# A minibinder on the surface of a sigma factor

The surface this binder covers is mostly helical, with hydrophobic side chains among polar and charged ones and a stretch of loop alongside. It belongs to an RNA polymerase sigma-70 factor of the ECF subfamily, from Marinilabiliales.

Target sequence: MDLKRTIKLCLKRDEQAFKKLYNHYISAFWGITRRYTASPEETDDIVQEAFIKIFNNLNQLRDIEHFEAWAKRIIINTALHAISNKNNSNIDINDYKPELPEEDEPRSLTAMDNMGISELIGLMDHLPAGYKTILNLYAVEEFSHKEIGKMLNIKEATSRSQYFKAKKAFQKILVEHNLKSHEQYAV

The binder has 68 residues, and its starting form is our first running best.

Starting sequence: SAKEEYEKQKIELDQALEYARNQLEFAKKELPKVVSKKLAEKLVKRFEKEYEEYAKEEVEAFEAFARQ

The two are predicted to dock like this:
């Protein structure tokens, strides 16, 4: 797909150009959105809303070469807004206190040599939504803690501390998974 | 219609692959920060291989469906 030509035609309200842009990006943008949602159905709704915003604001794009980064920010902000509106206290970032090792890898985690990707996915689904959000924003999307603070309406220092707690929560879930696997075989 | 079913199956395939790829990306970014570097590298290498096998199988199944 010729992105520059397609975007120029979208600016002229060409219906086939909108279709081409949508079909090219729908699966990738769906994948990004899914990292912030609880279900595929919620993801579908958010992605549709985000595409409407992208198309309605396409004239604000100064440089077509920046389309993907620009659109990705719209996708993520749309998802964050939808999550916030659905549950006013959906991020309980101050109350989670994991009981996890501080420094060296616990010996119980060494048995994870046999963990598959499907098991990992299941464990990630057990993360509190607020922790999953901050892990994605910082580690995957590579936003700074200052940017995350603005996006989530929290202090930069709070973003830093919550990222640390989110990593500890992830480690705790890995440890608990490994212990449950051991108990299963011991019965 | 057959055309509508083909397009639905293609979208579902692409979404399933993107979901798995994004979970792999999450693992690559986060595992080194919560387990040892050696363990993270072993797991990520295995997950990458599992993703490649999964993606190949799903594409082959879709192509077999589409040839009907």

Nothing here is measured: structures and effects on binding alike are computed.

## The central patch and its edges

Are phenylalanine 26 to leucine and leucine 43 to phenylalanine tolerated without loss of affinity?

Prediction: No, affinity drops. The binder's Phe26 lies against target Met124, Leu135, Asn136, Val140 and Phe170, the central patch, while its Leu43 meets the target loop around Met112. Leucine may cover the patch less fully, but the variant cannot be placed reliably.

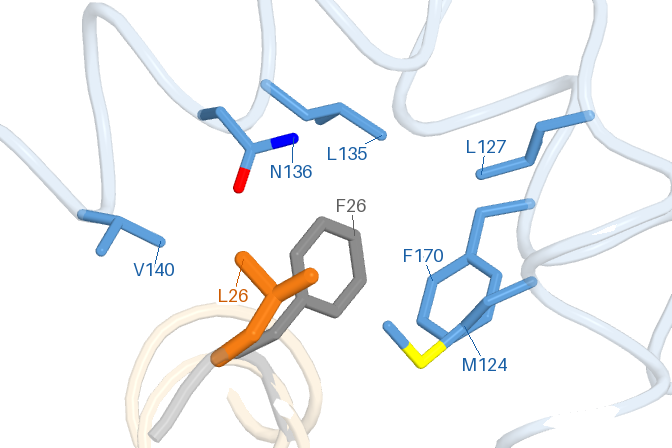
Phenylalanine 26 (gray) to leucine (orange), overlaid on the earlier pose, with target residues including Met124 and Phe170 in blue. These views use one predicted model apiece and draw its polar contacts as dashes; the text goes by what most predictions agree on, which may be fewer bonds.

Are glutamate 30 to valine and valine 34 to proline bad news for binding?

Prediction: Yes, they are, and the binder's position becomes uncertain. Valine cannot keep glutamate's hydrogen bond to target Tyr163, and proline may distort the binder's helix where it bonds to target Gln171.

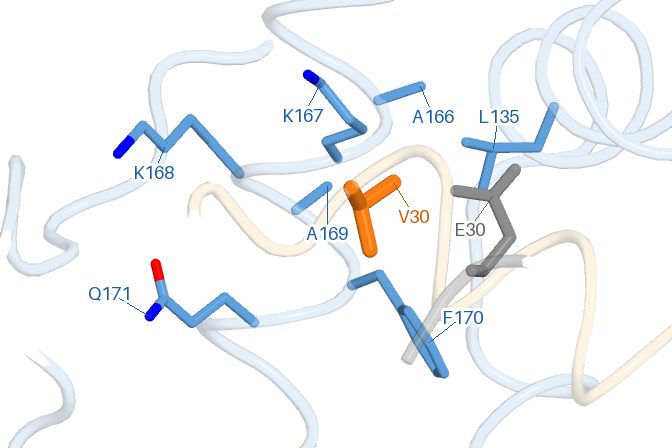
Glutamate 30 to valine, overlaid near target Lys167 and Phe170.

Does the variant with phenylalanine 26 to tyrosine and lysine 33 to arginine hold on more tightly?

Prediction: Seemingly not; its grip loosens, with no dependable pose. The added hydroxyl may suit the patch poorly, or arginine may disturb lysine's hydrogen bond to target Tyr163.

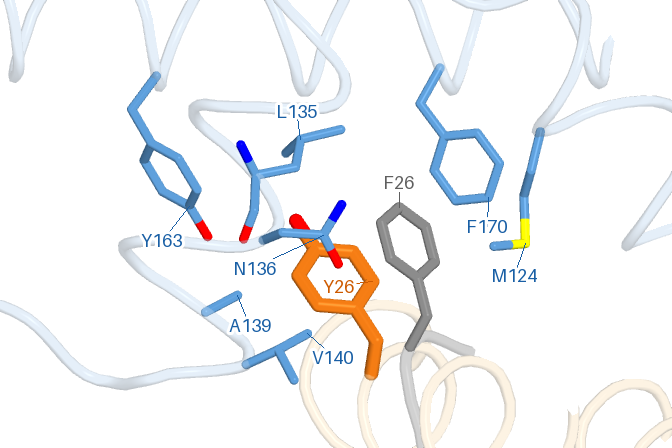
Phenylalanine 26 to tyrosine, overlaid near target Met124, Asn136 and Phe170.

Do leucine 31 to lysine, valine 35 to threonine and lysine 42 to alanine reduce the hold?

Prediction: Yes, the hold is reduced. Binder Leu31 rests on target Phe170 and binder Val35 on target Leu109, while binder Lys42 only grazes the surface. The new contacts are uncertain, but making two hydrophobic side chains more polar is a plausible cost.

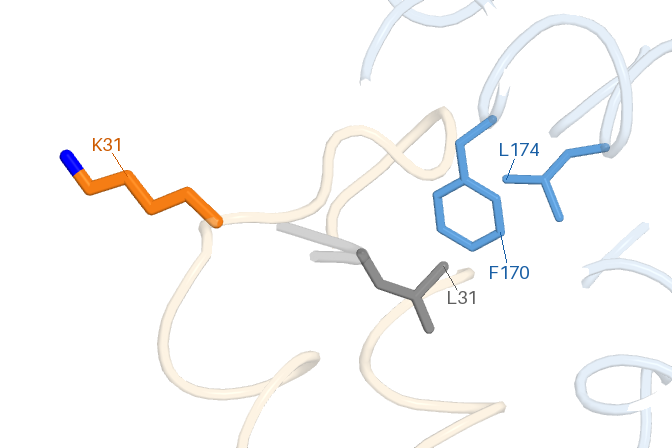
Leucine 31 to lysine, overlaid near target Phe170 and Leu174.

Compare the running best with a variant carrying asparagine 22 to alanine, phenylalanine 26 to lysine and leucine 43 to phenylalanine: which binds more tightly?

Prediction: The running best does. Alanine cannot make asparagine's side-chain hydrogen bonds to target Gly31 and Arg35, and lysine would bring charge into the hydrophobic patch. The variant has no clear placement to confirm either idea.

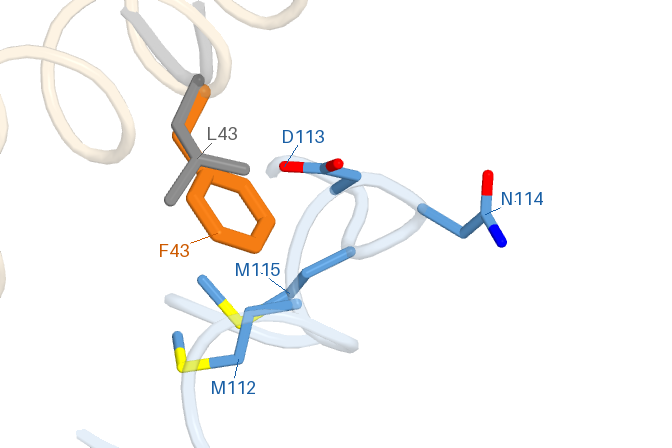
Leucine 43 to phenylalanine, overlaid near target Met112 through Met115.

## The target loop and the flanking helices

Are alanine 20 to methionine and serine 36 to isoleucine tolerated?

Prediction: No, affinity is lost and the pose is uncertain. The original residues only brush target Ile117 and Glu105, respectively, so the contacts do not explain this.

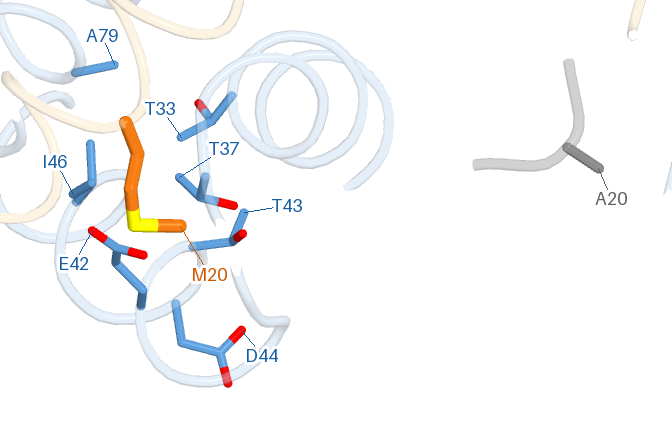
Alanine 20 to methionine, overlaid with target Thr33, Thr37 and Ile46 shown.

Do asparagine 22 to aspartate and arginine 46 to leucine spell trouble for binding?

Prediction: Yes, binding weakens, and no trustworthy pose emerges. Binder Arg46 hydrogen-bonds to the backbone of target Asp113 and Met115, which a leucine side chain cannot do. Aspartate also lacks asparagine's hydrogen-bond donor, so either change could contribute.

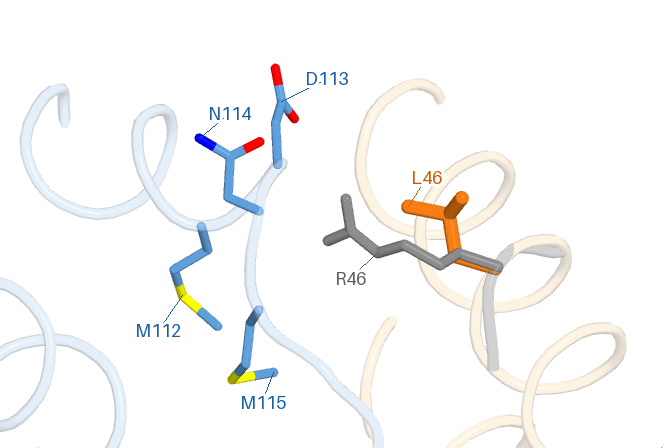
Arginine 46 to leucine, overlaid near target Asp113 and Met115.

Do glutamate 18 to histidine, phenylalanine 26 to methionine and glutamate 50 to glutamine tighten the grip?

Prediction: Seemingly not; it slackens. Binder Glu18 lies on target Ser27 and Ala28, and binder Glu50 bonds to the backbone of target Ile117. Losing the central ring may matter, but three changes and an unreliable pose leave the cause open.

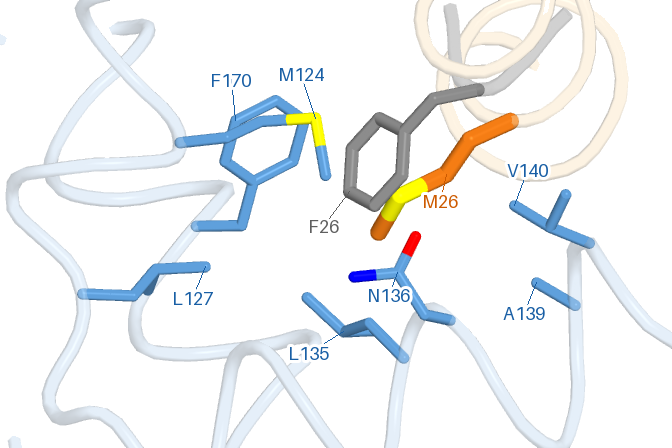
Phenylalanine 26 to methionine among target Met124, Leu135 and Val140.

Do glutamate 30 to lysine, leucine 39 to methionine and phenylalanine 47 to tyrosine weaken the hold?

Prediction: Yes, it weakens, and the placement is doubtful. The changes reverse a charge beside target Tyr163, alter a side chain touching target Leu109 and Met112, and add a hydroxyl near target Ile117 and Leu120. Any could be responsible.

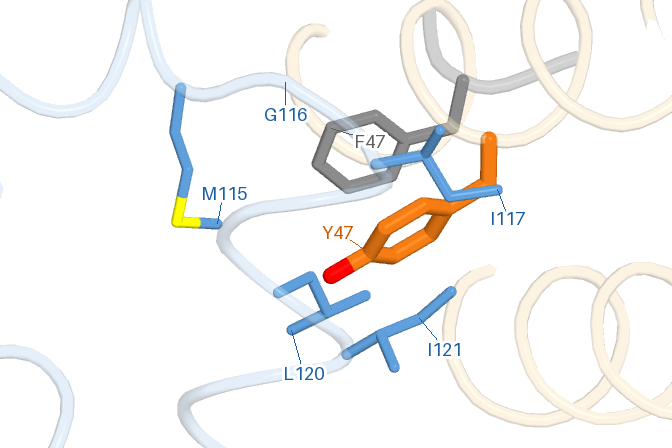
Phenylalanine 47 to tyrosine, overlaid near target Ile117 and Leu120.

## Along the binder's two helices

Which binds more tightly, the running best or a variant with glutamate 18 to methionine and valine 34 to serine?

Prediction: The running best. Binder Val34 nestles against target Lys167, Phe170 and Gln171. Small, polar serine probably fills that space less well, though the variant's contacts are unresolved and methionine may also play a part.

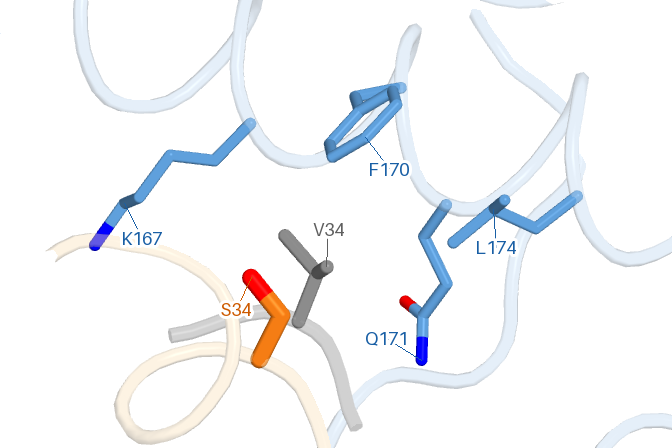
Valine 34 to serine, overlaid near target Lys167, Phe170 and Gln171.

Are asparagine 22 to leucine and glutamate 58 to lysine tolerated?

Prediction: Yes, and affinity even improves. Binder position 22 trades its hydrogen bonds for packing against target Gly31, Ile32 and Arg35, suggesting that this spot accepts a hydrophobic side chain. Binder position 58 has no lasting contact before or after, though its charge reversal could contribute. Both changes enter the running best.

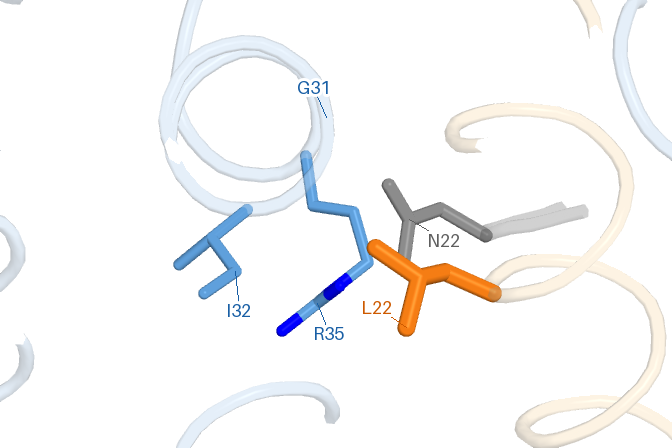
Asparagine 22 to leucine beside target Gly31, Ile32 and Arg35.

Are phenylalanine 26 to valine and leucine 39 to lysine bad news for binding?

Prediction: Yes, very bad news, with no reliable pose. In the running best, Phe26 covers target Met124, Leu135, Val140 and Phe170, whereas Leu39 hardly reaches the target. Valine is probably too short to replace the ring.

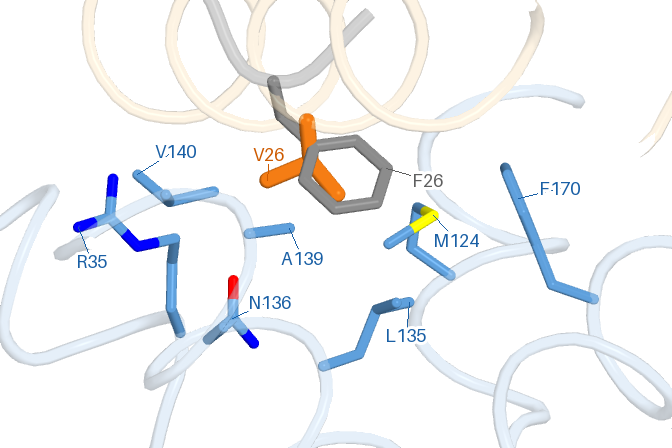
Phenylalanine 26 to valine among target Met124, Val140 and Phe170.

Does the variant with alanine 20 to valine and leucine 43 to isoleucine hold on more tightly?

Prediction: Seemingly not; its grip loosens greatly and its placement is unclear. Binder Ala20 has no consistent contact and binder Leu43 meets only target Met112, so the contacts explain little. Both replacements are beta-branched, which may unsettle the helices.

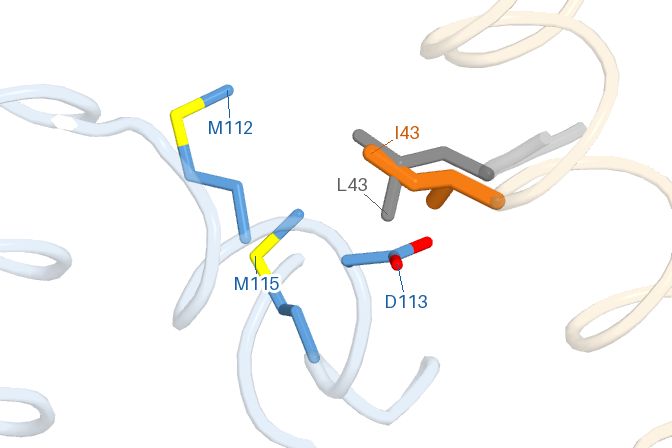
Leucine 43 to isoleucine beside target Met112, Asp113 and Met115.

Do alanine 20 to serine and phenylalanine 26 to leucine reduce the hold?

Prediction: Yes, sharply. As before, leucine at binder position 26 accompanies an uncertain pose, consistent with an underfilled patch. Serine replaces a residue with no stable contact, but could weaken the helix.

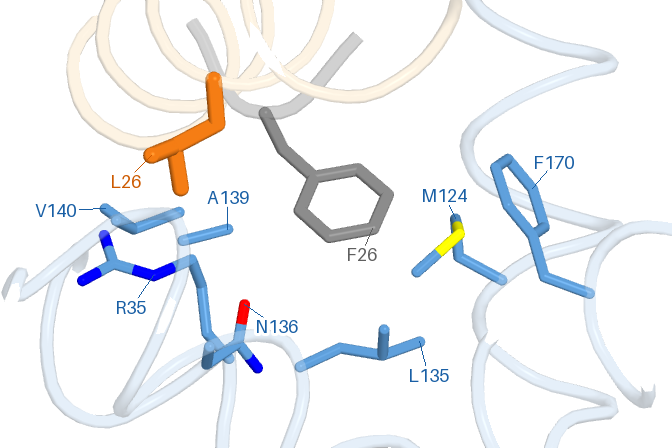
Phenylalanine 26 to leucine, overlaid near target Met124, Leu135 and Val140.

Which binds more tightly, the running best or a variant with phenylalanine 26 to tryptophan, glutamate 30 to leucine and leucine 39 to glutamate?

Prediction: The variant, by a wide margin. The binder shifts, and its Trp26 spans target Arg35, Leu120, Ile121, Met124 and Val140 while hydrogen-bonding to target Asn136. A broad ring with one donor seems suited to a hydrophobic patch containing a polar residue.

Binder position 30 gives up its bond to target Tyr163 and settles against target Val140, while binder Glu39 makes no persistent contact. No change can be credited alone, and all three join the running best.

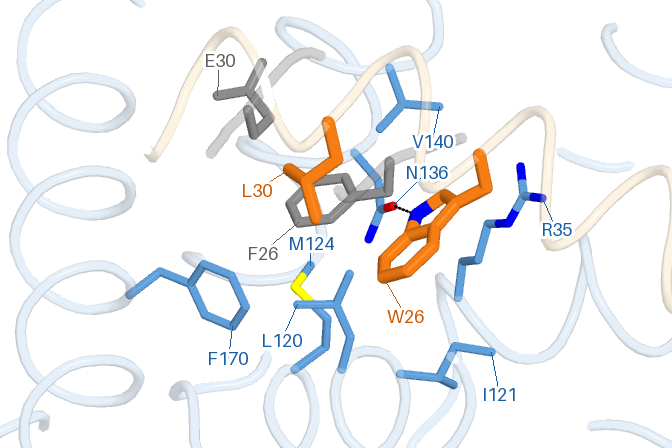
Phenylalanine 26 to tryptophan and glutamate 30 to leucine among target Met124, Asn136 and Val140.

Are glutamate 39 to phenylalanine and leucine 43 to proline tolerated?

Prediction: Yes, with affinity about unchanged. Neither original residue steadily engages the target in the shifted pose. Phenylalanine skims target Leu109 and Met112, and proline rests on that methionine, apparently for little net gain. The running best stays.

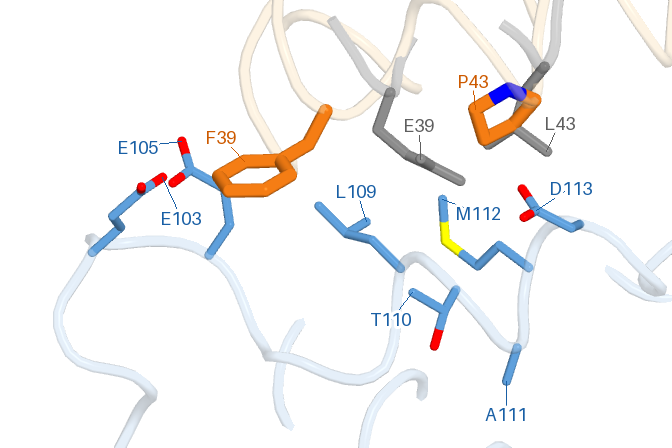
Glutamate 39 to phenylalanine and leucine 43 to proline near target Leu109 and Met112.

## The whole interface

The best design overall carries asparagine 22 to leucine, phenylalanine 26 to tryptophan, glutamate 30 to leucine, leucine 39 to glutamate and glutamate 58 to lysine. Its interface is confidently modelled, and it is predicted to bind far better than the start.

Final sequence: SAKEEYEKQKIELDQALEYARLQLEWAKKLLPKVVSKKEAEKLVKRFEKEYEEYAKEKVEAFEAFARQ

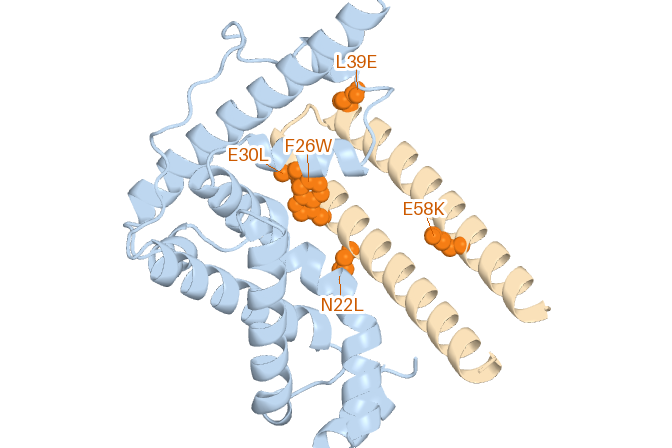
The final complex, target pale blue and binder pale orange, with side chains that differ from the start as orange spheres.

What does this target want? The predictions favor a large aromatic at binder position 26, especially tryptophan, flanked by leucines at 22 and 30 that end up on target Ala28 and Val140. They favor keeping the binder's hydrophobic Leu31, Val34 and Phe47 against target Leu120, Phe170 and Ile117, respectively, and its Arg46 bonded to the backbone of target Met115. Binder positions 39 and 43 appear permissive in the final pose.

The predictions disfavor smaller or charged side chains at binder position 26, and tyrosine there also accompanies a loss, as do polar replacements at 31 or 34 and every tested departure from alanine at 20. Because the changes always come in groups, each of these preferences remains an inference.